User: The target is a cupin domain-containing protein from Paraburkholderia.
Target sequence: MTIEQVEVVSFGSVIVGSNEAQGIRHSLLSPASNKLLSLTHTTMEPGASAGEELYPMFCESQTAYVLKGKIRIQFSNKVVDLNAGDAITFPGREPHTYHNLDGSKSAELIWVMVPSVGR
Starting minibinder: SRVYTPEEVATELAKTIEQILFNLRYAAEKDGITLEEMKATPDAKKFMKYMFRQFAQVYLGIN

Predicted starting complex, target first:
Amino acid sequence: MTIEQVEVVSFGSVIVGSNEAQGIRHSLLSPASNKLLSLTHTTMEPGASAGEELYPMFCESQTAYVLKGKIRIQFSNKVVDLNAGDAITFPGREPHTYHNLDGSKSAELIWVMVPSVGR
Amino acid sequence: SRVYTPEEVATELAKTIEQILFNLRYAAEKDGITLEEMKATPDAKKFMKYMFRQFAQVYLGIN
């Protein structure tokens, strides 16, 4: 193993998604060169939403882990509410969207995607 | 948000395209179909739309 195979990614150094109008910011925490998985930190301002349209992510499996606040994940025919400390795993290509419905508190979560999407 | 040069934007667009193609090739192999067949599916089109929308929001400032 070389030093190049062990890599620290500093929080906030790689922004892979940011929409100020939506109140959502994605920061990649896994090395961009790693195709086996990606780890992404997401912040959501009060009331932020990934939108009404359901999207598949083209990976085999993904996990969301809520660090702070409360997140609603909406699928085609079910809705799941997650509190801080909760995790959900679902097929990557399952169409979904997600929301922070709290009007006063921000939320934070981690996405793990296998293989990497880079969110 | 940051302001990107045209050269930086072009580099990031190429990375976005490479990521999309990697994910679609991986999925096509798992599904036992060609990449061209995968690209034509409704789900692949929604995924590509999402990825390019994210690109535009981050690097072009378009909401």
């Amino acid at each position: 193993m070389t030093i190049e195979q062990v890599e620290v990614v500093s929080f906030g150094s790689v922004i892979v998604g940011s929409n100020e109008a939506q109140g959502i910011r994605h920061s990649l925490l896994s090395p961009a060169s790693n195709k086996l998985l990606s780890l992404t930190h997401t912040t959501m301002e009060p009331g932020a939403s990934a939108g009404e349209e359901l999207y598949p992510m083209f990976c085999e499996s993904q996990t969301a882990y809520v660090l702070k606040g409360k997140i609603r994940i909406q699928f085609s025919n079910k809705v799941v509410d997650l509190n801080a400390g909760d995790a959900i795993t679902f097929p990557g290509r399952e169409p979904h969207t997600y929301h922070n419905l709290d009007g006063s508190k921000s939320a934070e979560l981690i996405w793990v995607m296998v293989p990497s999407v880079g969110r | 948000s940051r302001v990107y040069t045209p050269e930086e934007v072009a580099t990031e667009l190429a990375k976005t395209i490479e990521q999309i193609l990697f994910n679609l090739r991986y999925a096509a192999e798992k599904d036992g179909i060609t990449l061209e067949e995968m690209k034509a599916t409704p789900d692949a089109k929604k995924f590509m739309k999402y990825m390019f929308r994210q690109f535009a929001q981050v690097y072009l400032g378009i909401n």
All structures and binding effects discussed here come from computation; none has been measured. The first design carries two mutations, Q to Y at position 19 and K to Q at position 46. What do the original residues do, and what happens?

Expert: Q19 is in the binder's helix 1, where its side chain hydrogen-bonds to the backbone of the target's S116 and V117 and also packs against V117. K46, in helix 3, rests on the target's P56. With both mutations the design ranks far worse, so the starting sequence remains the baseline. Y19 keeps a hydrogen bond to S116 but now lies against M57 and R119, while Q46 still touches P56. Nearby, F22 loses K35 and P115, and N23 loses its bond to the backbone of F58. A likely reason is that the bulky tyrosine disturbs its neighbours, though the two mutations were not separated.

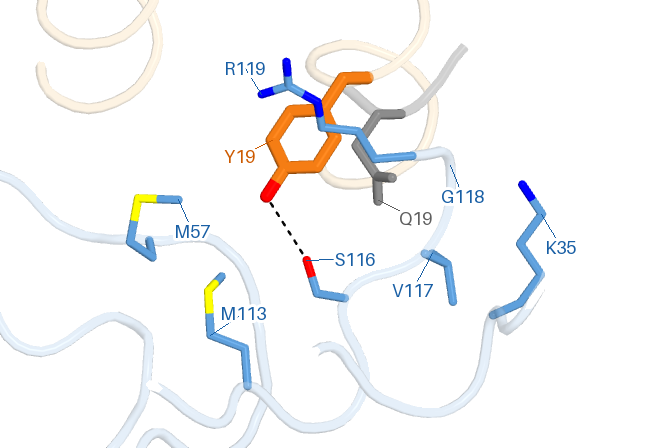
Q19Y in close-up, with the old side chain in gray, the new one in orange and target residues, including M57, S116, V117 and R119, in blue. Throughout, dashed lines are the polar contacts of just the one model drawn; a bond that most other predictions lack is treated as absent in the text.

User: Next, L to V at position 24 together with Y to M at position 50. Does the interface need those larger side chains?

Expert: L24, in helix 1, packs on the target's F58. Y50, in helix 3, packs on Y55 and M57. The design ranks about the same as the baseline, which is therefore kept. V24 makes only slight contact with F58, and M50 holds on to M57 but lets go of Y55. The replacements are still nonpolar, which may be why the predicted cost is so small. As a pair, at least, these positions look tolerant.

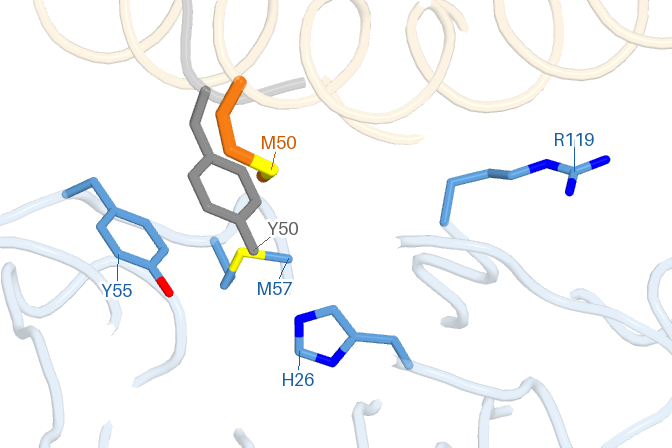
Y50M in close-up, with the target's H26, Y55, M57 and R119.

User: Now a single mutation, K to E at position 15. What is that lysine doing?

Expert: K15 is in helix 1 and has no lasting contact with the target, so this mutation reverses a charge outside the direct interface. The design ranks better, and K15E joins the baseline. E15 doesn't settle against the target either. The one recorded gain is at Q19, which adds a hydrogen bond to the target's K35. Whether that bond follows from the new charge is unclear, and the contacts alone don't explain the improvement.

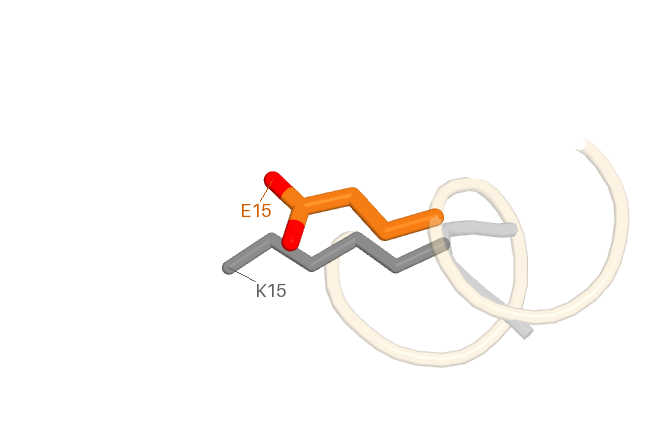
K15E in close-up, with no target residue near enough to be drawn.

User: What about S to R at position 1 with N to Y at position 23?

Expert: S1, in the loop at the start of the binder, has a slight contact with the target's E20. N23, in helix 1, is more deeply involved: its side chain hydrogen-bonds to the backbone of F58 and S116, and it packs on F58 and V117. Predicted affinity decreases sharply, and the baseline is unchanged. Neither R1 nor Y23 is placed with confidence, so their new contacts can't be read reliably. Tyrosine is much larger than asparagine and lacks its amide group, so losing the paired backbone bonds is a plausible cause, but R1 may contribute as well.

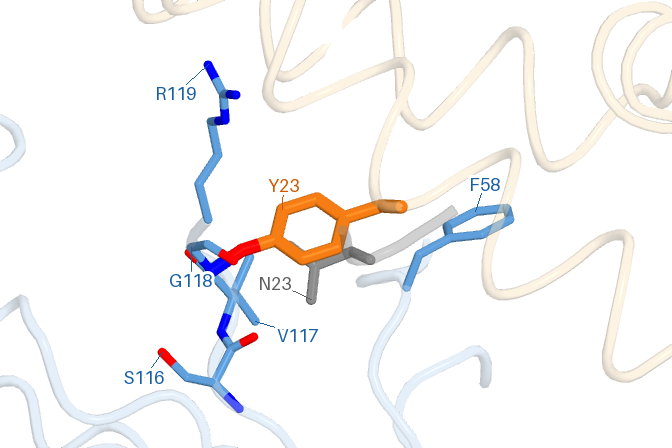
N23Y in close-up, with the target's F58, S116, V117, G118 and R119.

User: Then E to D at position 18 and N to Q at position 63. Do these small changes in length matter?

Expert: E18, in helix 1, has no lasting contact with the target. N63, in the loop that ends the binder, lightly touches N19, E20 and A21. The prediction hardly moves: the design ranks level with the baseline, which stays in place. D18 is still without a target contact, while Q63 forms a hydrogen bond to N19. Both mutations preserve the chemical character of the side chain, which fits the flat result. It also shows that one added hydrogen bond at the edge need not improve the ranking.

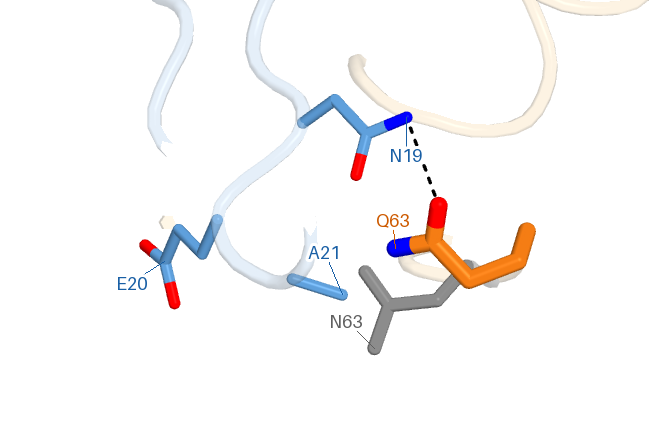
N63Q in close-up, with the target's N19, E20 and A21.

User: Position 19 again, this time Q to V, along with K to N at position 46. How does that compare?

Expert: In the current baseline, Q19 hydrogen-bonds to K35 and, through its side chain, to the backbone of S116, and it packs on V117. K46 packs on P56. The modelled interface deteriorates badly, and the baseline stands. V19 retains V117 but has no polar group in its side chain to replace either hydrogen bond. N46 is shorter and only grazes Y55 and P56. The lost hydrogen bonds probably hurt, though N46 can't be cleared of blame.

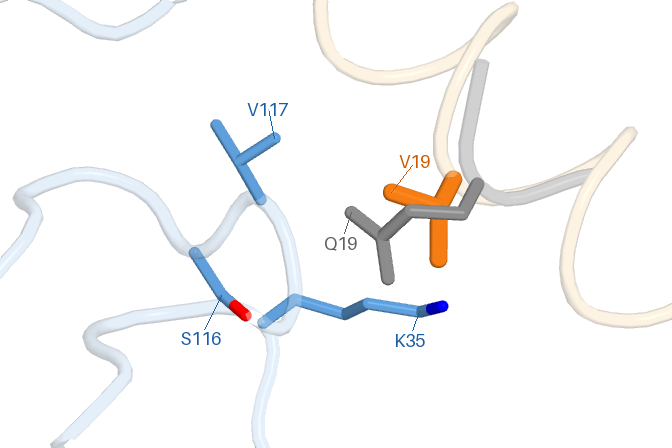
Q19V in close-up, with the target's K35, S116 and V117.

User: Next is Y to W at position 26, combined with K to R at position 46. What do these two touch beforehand?

Expert: Y26, in helix 1, packs on the target's E60 and P115, and K46 packs on P56. This design ranks better, so both mutations enter the baseline. W26 reaches F58, C59, E60, R93 and P115, a much wider set of contacts. R46 stays on P56 and keeps the positive charge. K30 also gains a salt bridge with E60, while N23 gives up its packing on V117. Tryptophan's larger aromatic surface is the likeliest source of the gain, but the pair was tried only together.

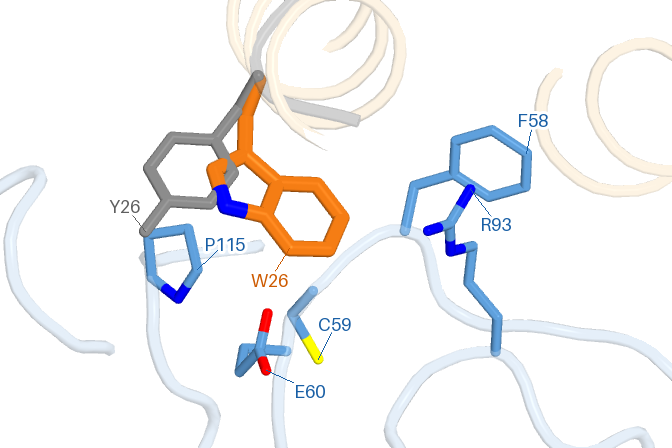
Y26W in close-up, with the target's F58, C59, E60, R93 and P115.

User: With that baseline, try E to A at position 12 and F to I at position 22.

Expert: Both residues are in helix 1. E12 forms a salt bridge with the target's R119, and F22 packs on K35 and P115. The design ranks worse, and the baseline remains as it was. A12 has no charge to offer R119 and makes no lasting contact. I22 keeps only a faint touch on K35, and Q19 loses its packing on R119. A missing salt bridge and a smaller nonpolar surface could each lower the predicted affinity, and this design can't apportion the loss.

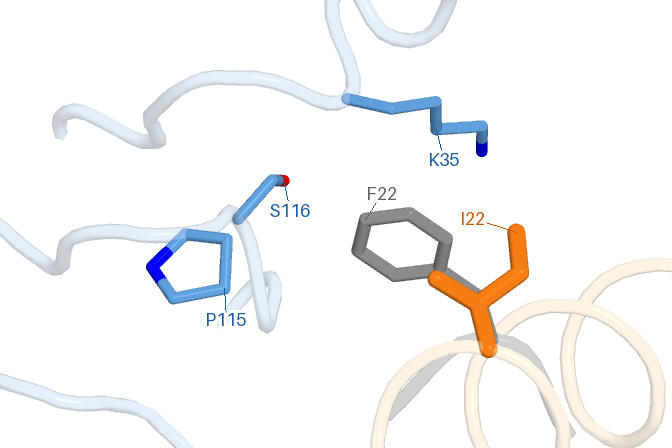
F22I in close-up, with the target's K35, P115 and S116.

User: A to I at position 44, on its own. Would a larger nonpolar side chain add packing?

Expert: A44 is in helix 3, with its small side chain against the target's F58. Predicted affinity decreases strongly, and the baseline keeps its alanine. I44 still packs on F58, but the surroundings pay for it: M38 loses F58, M51 loses V117 and Q19 loses R119. N23 does regain V117. The extra bulk probably doesn't fit without shifting its neighbours.

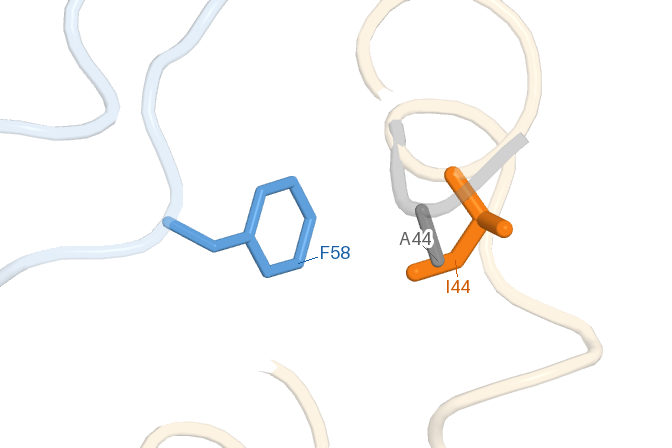
A44I in close-up, with the target's F58.

User: And A to M at the same position, where the side chain is longer and more flexible?

Expert: The starting point is the same, with A44 packed on F58. Again the design ranks far worse, and the baseline holds. M44 touches F58 too, yet N23, L24 and M38 all lose their packing on that residue, while V58 gains S18. Size is again the probable problem: the new side chain seems to take F58 at the expense of the residues that shared it.

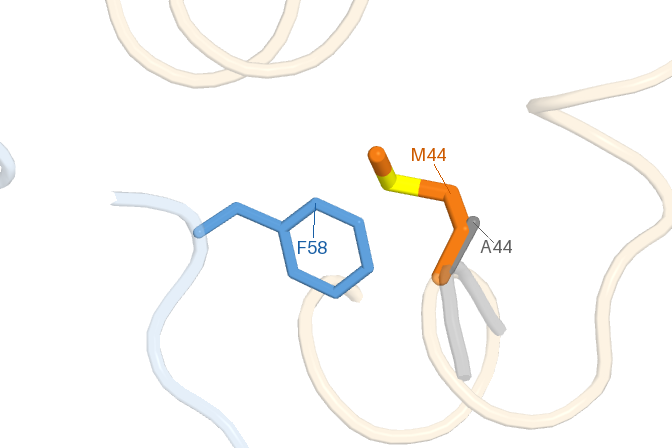
A44M in close-up, with the target's F58.

User: Now W to R at position 26 and Q to R at position 57. Can a positive charge serve at these places?

Expert: W26 covers F58, C59, E60, R93 and P115. Q57, in helix 3, packs on the target's S18 and N19. The modelled interface deteriorates severely, so neither mutation is kept. R26 does form a salt bridge with E60 and still packs on P115, but F58, C59 and R93 are lost. R57 keeps N19 only. The salt bridge between E12 and R119 disappears as well. One charged contact apparently doesn't make up for the lost aromatic surface, although R57 may share in the decline.

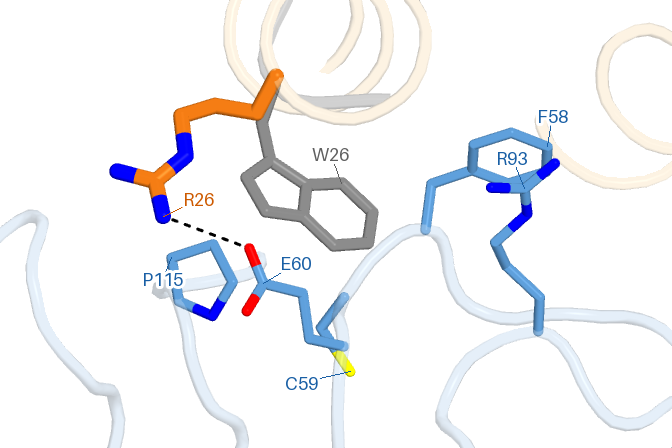
W26R in close-up, with the target's F58, C59, E60, R93 and P115.

User: Next, E to Y at position 12 with F to V at position 47.

Expert: E12 has its salt bridge with R119. F47, in helix 3, packs on M57, F58 and V117. The result is a far worse ranking, and the baseline is unchanged. Y12 finds no lasting target contact, and V47 keeps only F58. Some contacts appear elsewhere, including a hydrogen bond from Y59 to the backbone of I15, but they don't rescue the prediction. Valine is much smaller than phenylalanine, so lost packing is a reasonable explanation, alongside the lost charge pairing at position 12.

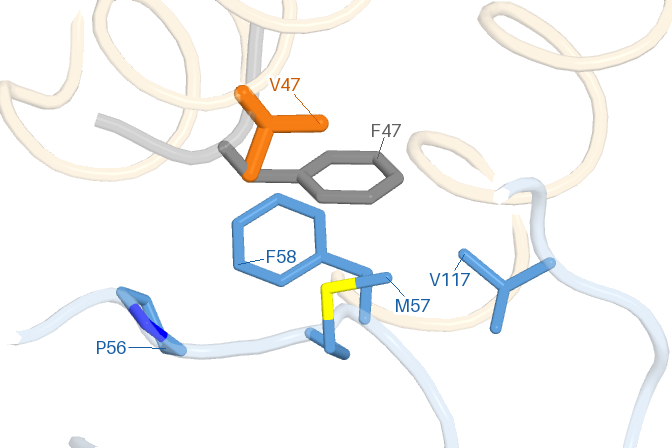
F47V in close-up, with the target's P56, M57, F58 and V117.

User: What if position 47 changes alone, from F to I?

Expert: F47 begins with the same three partners, M57, F58 and V117. Even as a single mutation, this one makes the design rank far worse, and F47 stays in the baseline. I47 packs on P56, M57 and F58 but no longer on V117. Around it, N23 loses F58, R46 loses P56 and Y50 loses M57. Isoleucine is nonpolar but not aromatic, and it is smaller, so it probably can't fill the same space.

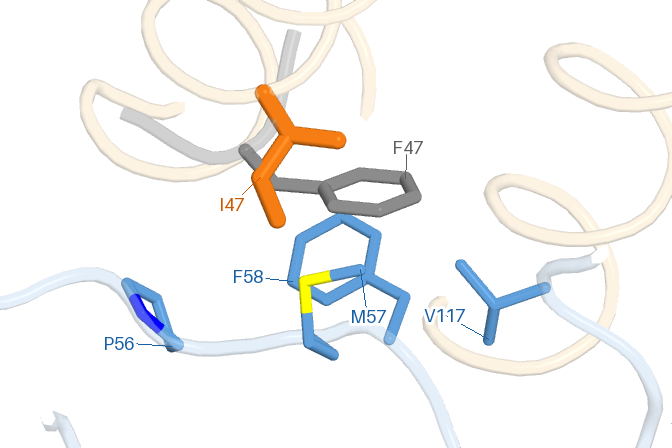
F47I in close-up, with the target's P56, M57, F58 and V117.

User: Position 46 alone, then: R to E. What does reversing the charge do?

Expert: R46, in helix 3, packs on the target's P56. The design ranks worse, and the baseline keeps arginine. E46 loses P56 and comes near the target's E53, another negative charge. W26 also drops F58, C59 and R93, while N23 gains V117. Repulsion between the two acids is the simplest explanation.

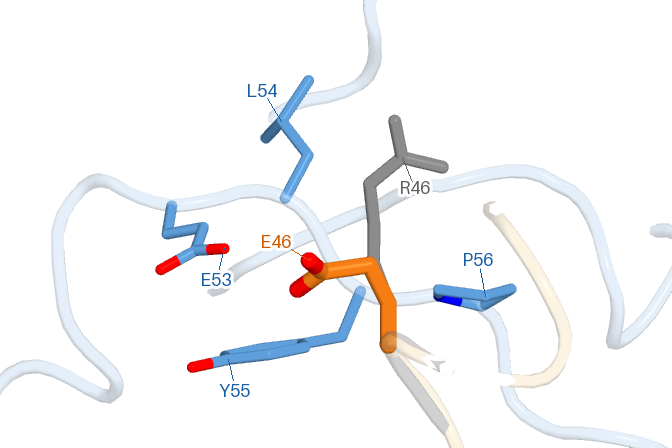
R46E in close-up, with the target's E53, L54, Y55 and P56.

User: K to L at position 30, again with Q to R at position 57?

Expert: K30, in helix 1, forms a salt bridge with the target's E60, and Q57 packs on S18 and N19. Predicted affinity decreases, and the baseline stays put. L30 still lies against E60 but can't pair with its charge, and R57 again retains N19 without S18. W26 gains a hydrogen bond to E60 but loses F58 and C59, and Q19 loses its bond to K35. The missing salt bridge is a likely factor, with the share due to R57 unresolved.

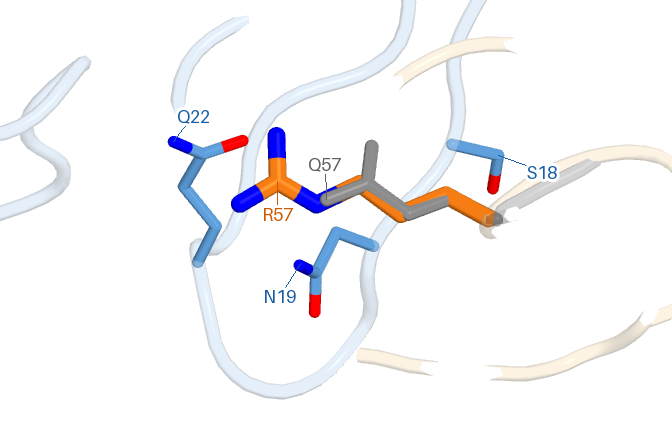
Q57R in close-up, with the target's S18, N19 and Q22.

User: And T to S at position 5 with T to R at position 41?

Expert: Both threonines are in loops, and neither has a lasting contact with the target. The design ranks better, and both mutations become part of the baseline. Yet S5 makes no target contact, R41 sits near the target's R93, which has the same charge, and D43 and R46 lose their packing on P56. The listed contacts don't explain the gain, and it can't be assigned to either mutation.

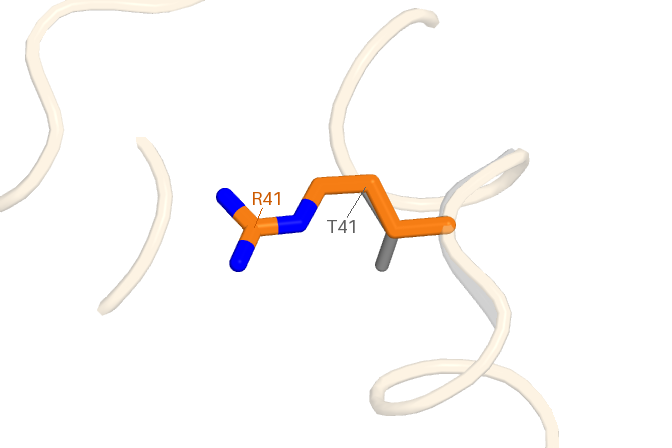
T41R in close-up, with no target residue near enough to be drawn.

User: Which design is the overall best, and what does it say about this target?

Expert: The last one is. It combines T5S, K15E, Y26W, T41R and K46R, and it ranks far better than the starting sequence. Its interface is predicted with confidence, but whether it binds is unknown.
Final sequence: SRVYSPEEVATELAETIEQILFNLRWAAEKDGITLEEMKARPDAKRFMKYMFRQFAQVYLGIN

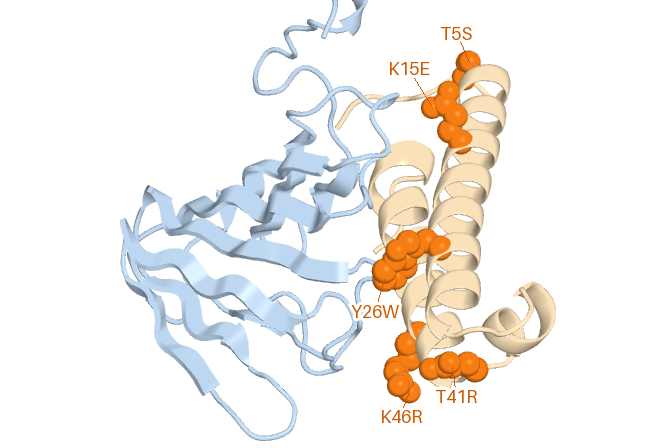
The whole final complex, with the target in pale blue, the binder in pale orange and the side chains that differ from the start as orange spheres.

User: So what does this target want from a binder?

Expert: The predictions favor a nonpolar, partly aromatic centre built around the target's F58, framed by polar and charged contacts. The clearest evidence is in helix 3. Position 47 should stay phenylalanine, since isoleucine alone is costly and valine did badly in a pair. Position 44 should stay small, since isoleucine and methionine each fail alone. Position 46 should avoid a negative charge near E53; arginine is in the best design.

In helix 1, a broad aromatic side chain is favored at position 26, with tryptophan the best seen, though each change there came with another. Glutamine at 19 and asparagine at 23 appear valuable for hydrogen bonds to the target's backbone, and tyrosine is a poor substitute at either; those tests were paired too. E12 facing R119 and K30 facing E60 look worth keeping, with the same caution. D31, which forms a salt bridge with R93, was never varied.

Positions 24 and 50 accept smaller nonpolar side chains together at little predicted cost. Finally, K15E improves the ranking without touching the target, so changes outside the interface deserve testing, even when the contacts can't say why they help.